Questions and answers on a nanobody against a Cu(I)-responsive transcriptional regulator

Two adjacent tyrosines stand out on the surface studied here, part of the Cu(I)-responsive transcriptional regulator from Gammaproteobacteria. The binder is a nanobody, and both chains are numbered sequentially as shown.

Target sequence: MTTISDAASQLGVSPHTLRYYEKIKLIPPVAKSAAGRRNYSNNDIVHIQFIKRAQRMQFTLDEIKLLLDLDRSNAAPKPPARALVAEKLTAIEENLQELKQLKRDLTQMLDACVQSSESEVCPIIEGLKHAPSKEKSNDQTHN
Starting nanobody: QVQLQESGGGLVQPGGSLRLSCAASGTTIGNRNLGWYRQAPGKERELVASIFFDGHTEYAESVEGRFTISRDNVKNTLYLQMNSLKPEDTAMYYCRDEDYDSWGQGTQVTVSS

Folding the sequences together gives this model.
Amino acid sequence: MTTISDAASQLGVSPHTLRYYEKIKLIPPVAKSAAGRRNYSNNDIVHIQFIKRAQRMQFTLDEIKLLLDLDRSNAAPKPPARALVAEKLTAIEENLQELKQLKRDLTQMLDACVQSSESEVCPIIEGLKHAPSKEKSNDQTHN
Amino acid sequence: QVQLQESGGGLVQPGGSLRLSCAASGTTIGNRNLGWYRQAPGKERELVASIFFDGHTEYAESVEGRFTISRDNVKNTLYLQMNSLKPEDTAMYYCRDEDYDSWGQGTQVTVSS
Repeated sequence: MTTISDAASQLGVSPHTLRYYEKIKLIPPVAKSAAGRRNYSNNDIVHIQFIKRAQRMQFTLDEIKLLLDLDRSNAAPKPPARALVAEKLTAIEENLQELKQLKRDLTQMLDACVQSSESEVCPIIEGLKHAPSKEKSNDQTHN
Repeated sequence: QVQLQESGGGLVQPGGSLRLSCAASGTTIGNRNLGWYRQAPGKERELVASIFFDGHTEYAESVEGRFTISRDNVKNTLYLQMNSLKPEDTAMYYCRDEDYDSWGQGTQVTVSS
């Protein structure tokens, strides 16, 4: 009884997105009525809501597929789910440290500018001309 | 609350180009299903371009090869680059963040000689 249009409206997505999720096998094929139209079950709706929540938590497509497989399996899901979340937390912590460093750098430039005289060179402009020596993420030299 | 603000519309001659922007506040647009829609007078709103949370893009057949959707996570902004514009591209253009069912106010694009 729940058409693709009804499901999309209920879930706050487009029918195009729902078809895409089937195409990339993020969701299994949705059952079809005798007339050949998609009929979304309550389980389909809950499944897609699960996907939306995982997206908001910054899980990638592959990570979401893994989580869905763990939910469907009779295997012990806690060790692999714990490992996945731990990796996500590590990545988040790294991003937080980078943002904290950026905040410190910008604060120093602003403070220097506020304390400089009008006749001095602008510390903000000069700081930007001398790019930070530390290069982010393209180099695997950390540790 | 999520808010979306479109800009960059205007009047342009056939064959011209415009770049639409959709600035988001109240959420980050990374890892989101986002889209551009358009509505010509007397017609229903139609999907023009999508960018999915995994980065894949899709386009309506009428604009494929001419339009490019992209996002800038630093500026928290969704873009639609529109090239080789035609009179039939004349419409009000809206951005949408599907994950929060949020729409922008729209920006008018008019293509006429």

The tyrosines are the target's Tyr20 and Tyr21. Around them lie the helix residues His16, Thr17, Gln55, Arg56, Leu61 and Ile64, and a loop running through Gly12, Val13 and Ser14. In the starting design, the binder's Phe53 packs against Tyr21 and its neighbours, Phe52 packs against His16, Thr17 and Tyr20, and Glu98 and Asp99 in CDR3 hydrogen-bond nearby.

Every structure and every verdict below is computed, not measured, so whether any of these designs really binds is unknown. Each trial alters the template, meaning the best design so far, and is compared with it.

Trial 1. Q: Before I put G30S (CDR1) and Y100Q (CDR3) on the order sheet, tell me: are they predicted to hurt binding to the target?
A: No, the model expects them to help, and both join the template. Gly30 only grazes the target's Gln58, while Ser30 hydrogen-bonds to it. Tyr100 packs on Arg56; Gln100 gives that up for a slight touch on Gly12. Nearby, Asp99 gains a hydrogen bond to Thr17, and Asn33 loses one to Tyr21. Serine's hydroxyl, which glycine lacks, may contribute, but the pair is not separated.

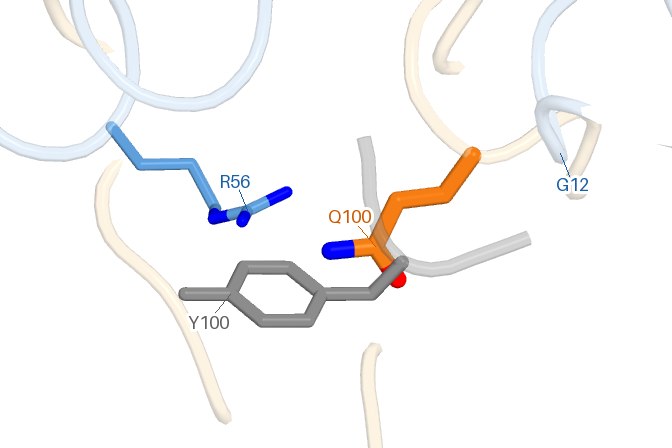
Y100Q near the target's Gly12 and Arg56, with the old side chain in gray, the new one in orange and target residues in blue. Only one of the repeated predictions is pictured each time, with dashes for its possible hydrogen bonds; the discussion ignores those that don't recur across predictions.

Trial 2. Q: Do F53L (CDR2) and D101K (CDR3) strengthen or weaken the predicted complex?
A: They weaken it, by a wide margin in the model, and the template stands. Phe53 packs on the target's Tyr21, Leu26, Gln55, Leu61 and Ile64; Asp101 only skims Gly12, Val13 and Ser14. The variant has no trustworthy predicted placement, so its new contacts cannot be read. Leucine is smaller than phenylalanine and has no ring, which may leave this group poorly filled.

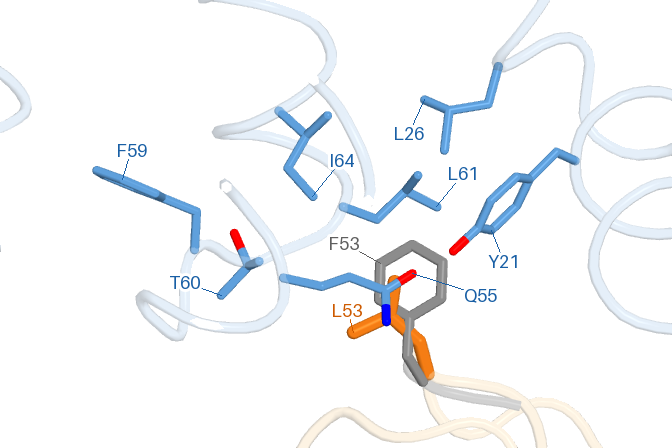
F53L, laid onto the earlier design's pose, beside the target's Tyr21, Leu26, Gln55, Leu61 and Ile64.

Trial 3. Q: Which better describes the variant with F52L (CDR2) and D101S (CDR3): a stronger predicted binder than the template, or a weaker one?
A: A weaker one, the model says, so neither substitution is kept. Phe52 packs on the target's His16 and Tyr20, whereas Leu52 keeps only Tyr20. Ser101 touches the loop as lightly as Asp101 does. Asn33 gains a hydrogen bond to Tyr21, but Ser30 loses its bond to Gln58. The lost aromatic ring is a plausible cause.

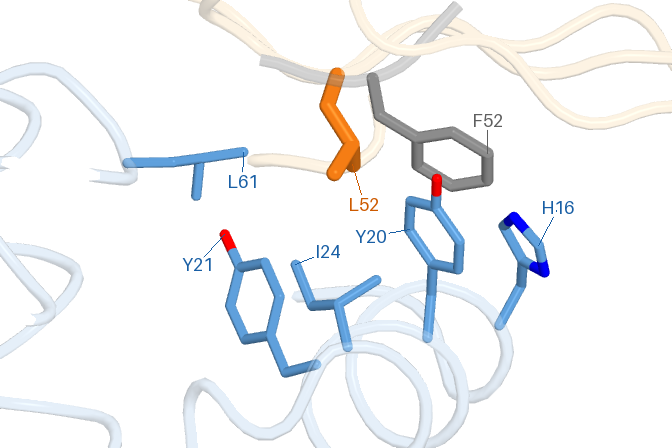
F52L beside the target's His16 and Tyr20.

Trial 4. Q: Before I put D54L (CDR2) and E98T (CDR3) on the order sheet, tell me: are they expected to hurt binding?
A: Yes, predicted binding suffers badly, and the template is unchanged. Asp54 hydrogen-bonds to the target's Tyr20 and packs on Tyr20 and Leu61. Glu98 hydrogen-bonds to Ser14 through both side chain and backbone, and its backbone also bonds to Thr17. The variant's pose is too uncertain to show what replaces these. Leucine's side chain cannot hydrogen-bond, so the one to Tyr20 is probably lost.

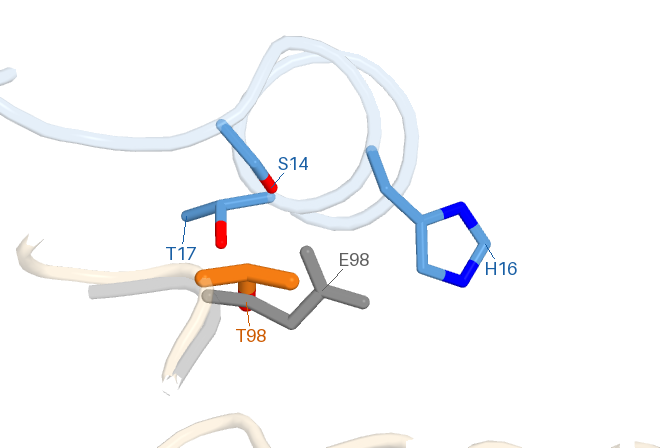
E98T, laid onto the earlier design's pose, near the target's Ser14, His16 and Thr17.

Trial 5. Q: Do N33T (CDR1) and E98N (CDR3) strengthen or weaken the predicted complex?
A: They weaken it greatly by the model's reckoning, and both are dropped. Asn33 makes only light contact with the target's Thr17, Tyr20, Tyr21 and Gln55 in the template, while Glu98 is well engaged with Ser14, His16 and Thr17. No reliable pose emerges for the variant. Asparagine is shorter than glutamate and uncharged, so it may not replace those contacts, though N33T could share the blame.

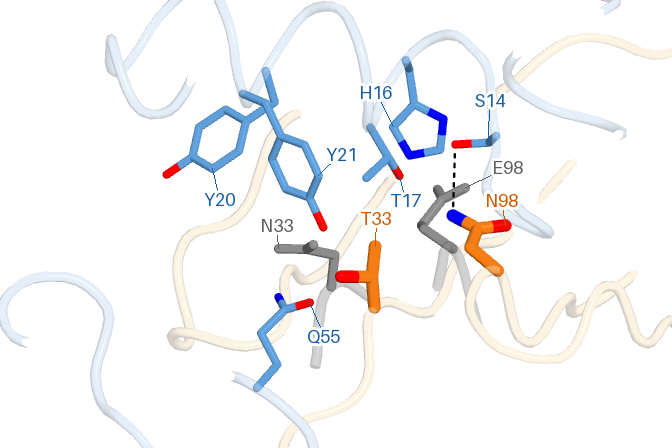
N33T and E98N near the target's Ser14, His16, Thr17, Tyr20, Tyr21 and Gln55.

Trial 6. Q: Which better describes the variant with F53Y and E58T, both in CDR2: a stronger predicted binder than the template, or a weaker one?
A: A much weaker one in the model, so the template stays. Phe53 sits against the target's Tyr21, Leu26, Gln55, Leu61 and Ile64, and Glu58 forms a salt bridge with Lys23. The variant's placement is again unreliable. Tyrosine keeps the ring but adds a polar hydroxyl, which may be unwelcome in a largely nonpolar setting.

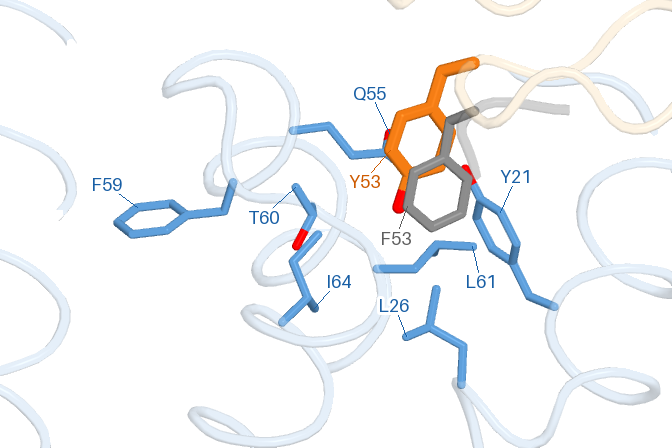
F53Y near the target's Tyr21, Leu26, Gln55, Leu61 and Ile64.

Trial 7. Q: Before I put S30T (CDR1) and F53L (CDR2) on the order sheet, tell me: are they predicted to hurt binding?
A: Yes, binding is expected to suffer, and neither is adopted. Thr30 grazes the target's Gln58 where Ser30 hydrogen-bonds to it. Leu53 packs only on Gln55, losing Tyr21, Leu26, Leu61 and Ile64. Asn33 does gain a hydrogen bond to Tyr21. Leucine's smaller nonpolar surface probably matters, but S30T is not ruled out.

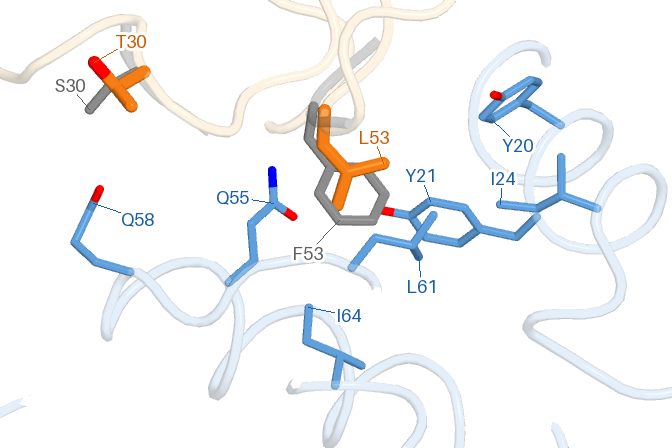
S30T and F53L near the target's Tyr21, Gln55, Gln58, Leu61 and Ile64.

Trial 8. Q: Do N33D (CDR1) and D99F (CDR3) strengthen or weaken the predicted complex?
A: They weaken it substantially in the model, and the template holds. Asp33 gains a hydrogen bond to the target's Tyr21. Phe99 packs on Val13, Lys52 and Gln55, but Asp99's hydrogen bonds to Thr17 and Gln55 disappear. Ser50 also loses its bond to His16, and Glu98 its backbone pairing with Ser14. The new packing apparently does not repay the lost polar contacts.

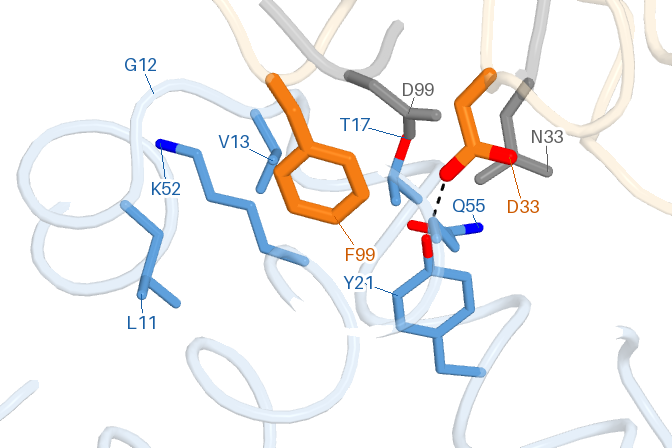
N33D and D99F near the target's Val13, Thr17, Tyr21, Lys52 and Gln55.

Trial 9. Q: Which better describes the variant with R32S (CDR1) and D99L (CDR3): a stronger predicted binder than the template, or a weaker one?
A: A stronger one, according to the model, and both substitutions are carried forward. Position 32 lightly touches the target's Gln55 before and after. Asp99 hydrogen-bonds to Thr17 and Gln55; Leu99 instead packs on Lys52, Gln55 and Arg56, with a backbone hydrogen bond to Arg56. Arg96 gains a bond to the backbone of Gly12, while Glu58 loses its salt bridge with Lys23. Leucine's added nonpolar packing may help, but R32S could contribute too.

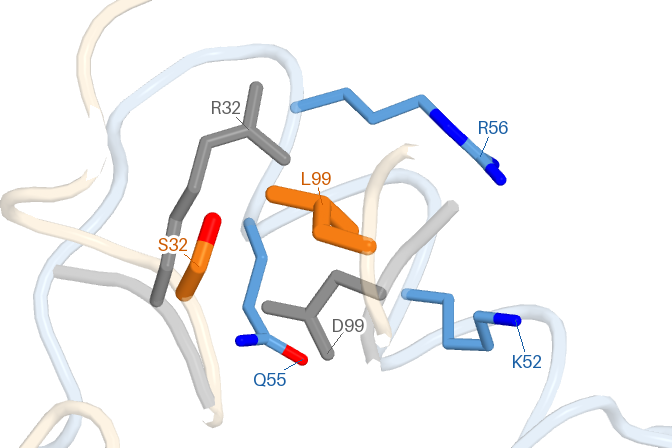
D99L and R32S near the target's Lys52, Gln55 and Arg56, with the old binder laid onto the new pose.

Trial 10. Q: Before I put F53L (CDR2) and L99N (CDR3) on the order sheet, tell me: are they expected to hurt binding?
A: Yes, the predicted loss is large, and both are set aside. Leu53 keeps the target's Gln55 and Leu61 but loses Tyr21 and Ile64. Asn99 gains a hydrogen bond to Gln55 and retains the backbone one to Arg56, yet no longer packs on Lys52 or Arg56. Reduced nonpolar contact at both positions fits the result.

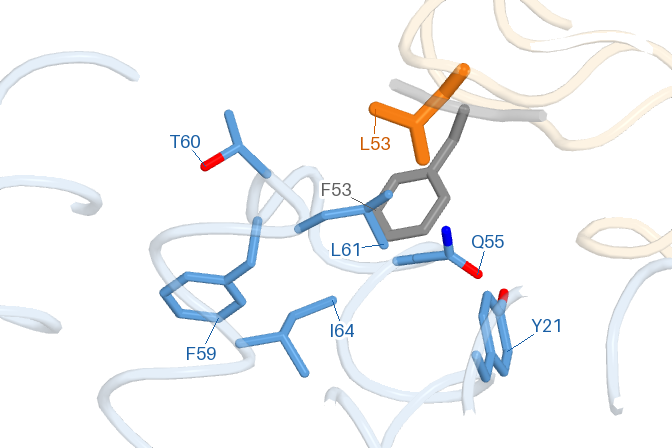
F53L near the target's Tyr21, Gln55, Leu61 and Ile64.

Trial 11. Q: Do S32R (CDR1) and L99F (CDR3) strengthen or weaken the predicted complex?
A: They weaken it in the model, so the template keeps Ser32 and Leu99. Arg32 adds only a faint touch on the target's Gln58. Phe99 packs on the same Lys52, Gln55 and Arg56 as Leu99, but the backbone hydrogen bond to Arg56 goes, as does Arg96's bond to Gly12. Those two losses may explain the drop.

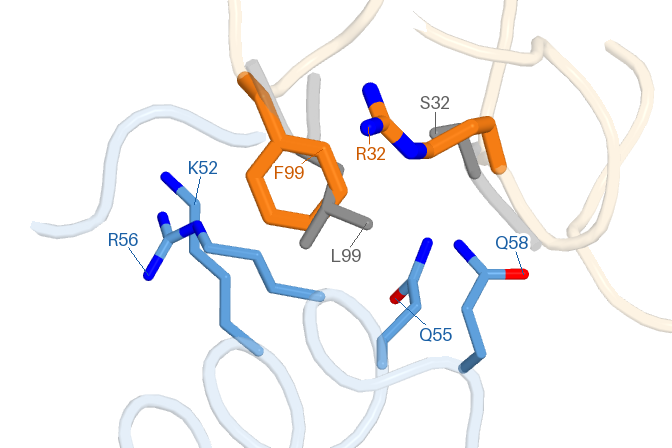
S32R and L99F near the target's Lys52, Gln55, Arg56 and Gln58.

Trial 12. Q: Which better describes the variant with F52R and F53L, both in CDR2: a stronger predicted binder than the template, or a weaker one?
A: A far weaker one by prediction, and the template remains. Phe52 packs on the target's His16, Thr17 and Tyr20, and Phe53 on Tyr21, Gln55, Leu61 and Ile64. The variant has no dependable pose. Both aromatic rings are removed at once, and arginine brings a charge, so much of this packing is probably lost.

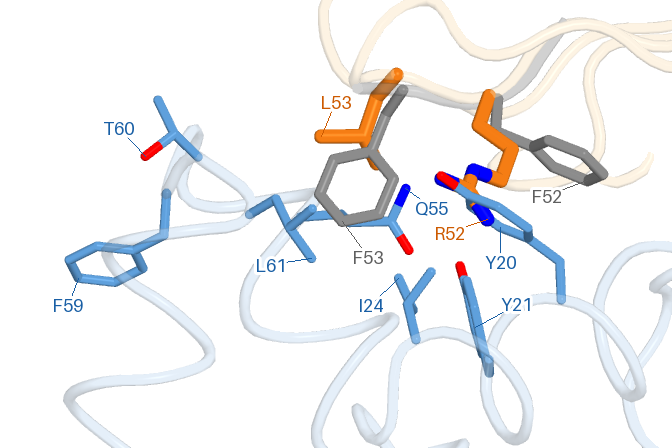
F52R and F53L, laid onto the earlier design's pose, near the target's Tyr20, Tyr21, Gln55 and Leu61.

Trial 13. Q: Before I put S32Y (CDR1) and R96S (CDR3) on the order sheet, tell me: are they predicted to hurt binding?
A: Yes, severely in the model, and neither is kept. Ser32 only brushes the target's Gln55, while Arg96 hydrogen-bonds to the backbone of Gly12. The variant cannot be placed with confidence, so the contacts do not show which change matters. Serine is much shorter than arginine and may leave the Gly12 loop less covered.

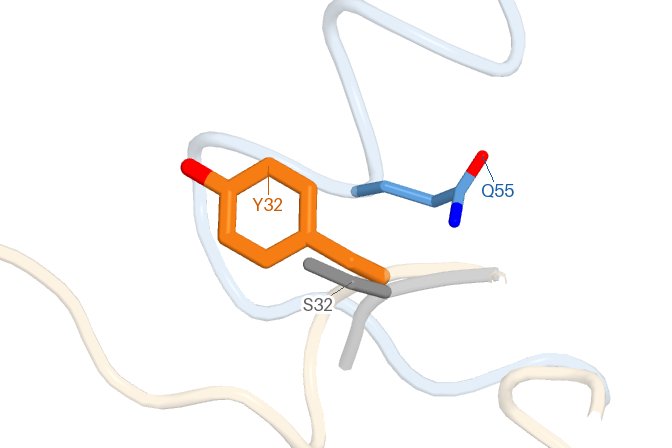
S32Y, laid onto the earlier design's pose, near the target's Gln55.

Trial 14. Q: Do E58D (CDR2) and R96W (CDR3) strengthen or weaken the predicted complex?
A: They strengthen it, the model predicts, and both enter the template. Asp58 touches the target's His16 lightly, much as Glu58 does. Trp96 gives up Arg96's hydrogen bond to Gly12 but packs on Val13 and Ser14. Glu98 gains packing on Thr17 and loses a hydrogen bond to Ser14. Tryptophan's large nonpolar surface against Val13 is a likely contributor, though E58D is not tested separately.

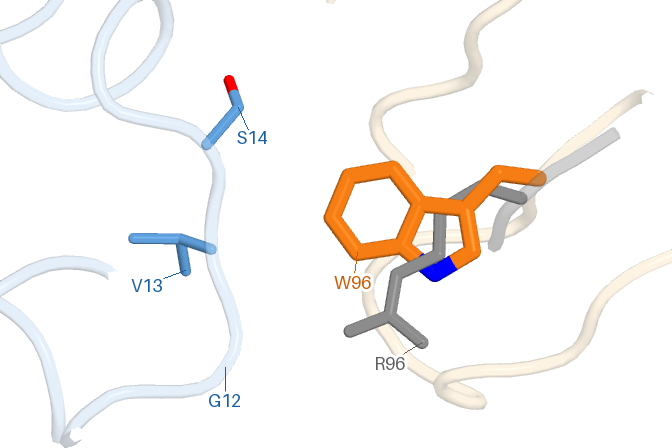
R96W near the target's Gly12, Val13 and Ser14.

Trial 15. Q: Which better describes the variant with F53I and D58S, both in CDR2: a stronger predicted binder than the template, or a weaker one?
A: A weaker one in the model, so both are dropped. Ile53 packs only on the target's Leu61, losing Tyr21, Gln55 and Ile64. Ser58 packs on His16, and Ser50 and His56 gain hydrogen bonds to His16 and Tyr20, but Asn31 loses its bonds to Gln55. Isoleucine, smaller and without a ring, probably fills the Phe53 site less well.

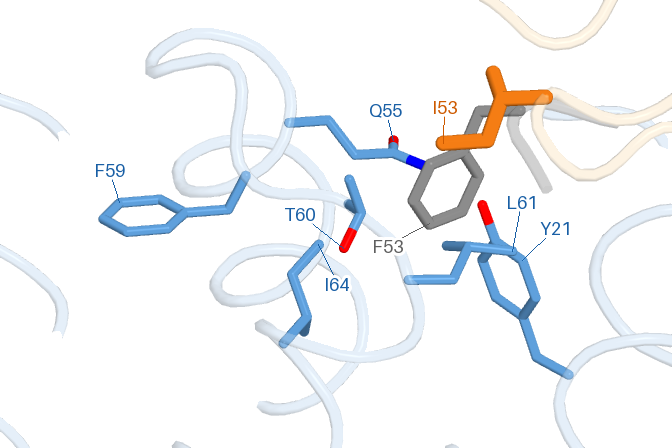
F53I near the target's Tyr21, Gln55, Leu61 and Ile64.

Trial 16. Q: Before I put F53L (CDR2) and L99M (CDR3) on the order sheet, tell me: are they expected to hurt binding?
A: Yes, predicted binding falls sharply, and the template is retained. Leu53 packs on the target's Gln55, Thr60 and Leu61, without Tyr21 or Ile64. Met99 keeps Gln55 and Arg56 but loses Lys52 and the backbone hydrogen bond to Arg56. Ser50 gains a bond to His16. Loss of the ring at position 53 may again weigh heavily, though L99M clouds the picture.

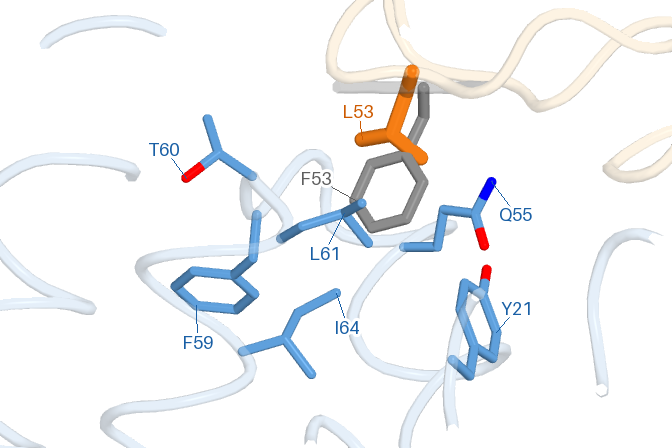
F53L near the target's Tyr21, Gln55, Thr60, Leu61 and Ile64.

Trial 17. Q: Do D54N (CDR2) and E98D (CDR3) strengthen or weaken the predicted complex?
A: They weaken it, in the model's view, and neither is carried forward. Asn54 still hydrogen-bonds to the target's Tyr20 but no longer packs on it. Asp98 keeps Val13 and a hydrogen bond to Thr17, yet loses its bond to the backbone of Ser14. Asp58 gains contact with His16. Aspartate is shorter than glutamate, so its reach may be the problem.

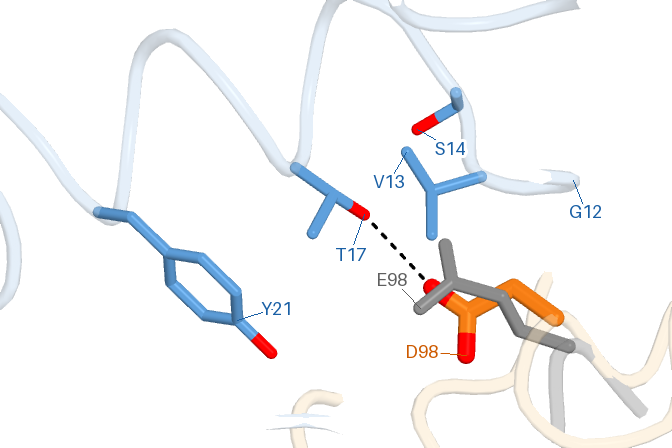
E98D near the target's Val13, Ser14 and Thr17.

The overall best is therefore the template from trial 14, carrying G30S, R32S, E58D, R96W, D99L and Y100Q. It is predicted to bind far better than the starting design.

Final nanobody: QVQLQESGGGLVQPGGSLRLSCAASGTTISNSNLGWYRQAPGKERELVASIFFDGHTDYAESVEGRFTISRDNVKNTLYLQMNSLKPEDTAMYYCWDELQDSWGQGTQVTVSS

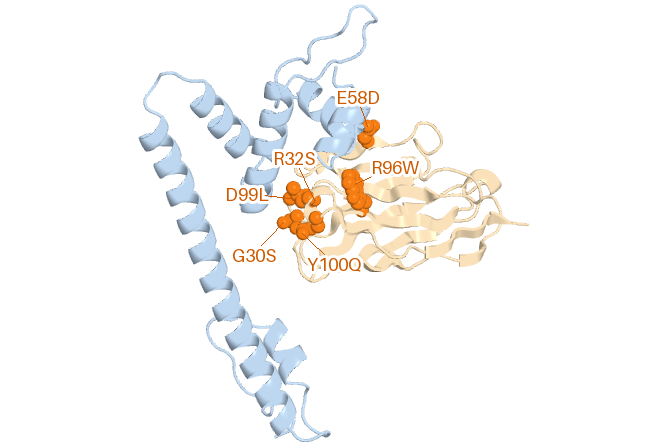
The whole final complex, with the target in pale blue, the binder in pale orange and the side chains that differ from the start as orange spheres.

Q: What does this target want from a binder?
A: The predictions favor an aromatic, nonpolar CDR2 set against the tyrosine pair. Phenylalanine at 53 covers the target's Tyr21, Gln55, Leu61 and Ile64; leucine, isoleucine and tyrosine all appear in weaker variants, always with a second substitution. Phenylalanine at 52 serves His16, Thr17 and Tyr20, and trials with leucine or arginine there also fall. Beside them, Asp54 should keep both its hydrogen bond and its packing on Tyr20.

In CDR3, the predictions favor glutamate at 98, where threonine, asparagine and the shorter aspartate all accompany losses. Leucine at 99 suits Lys52, Gln55 and Arg56. Phenylalanine can pack there too, so nonpolar character alone is not enough. Tryptophan at 96 covers Val13 and Ser14. In CDR1, Asn33 can hydrogen-bond to Tyr21, and small serines at 30 and 32 belong to the best design, though their separate value is unproven.

What to avoid, on this evidence, is trimming the CDR2 rings, placing a charge at position 52, or shortening Glu98. Because every trial pairs two substitutions, these remain patterns to test, not settled rules.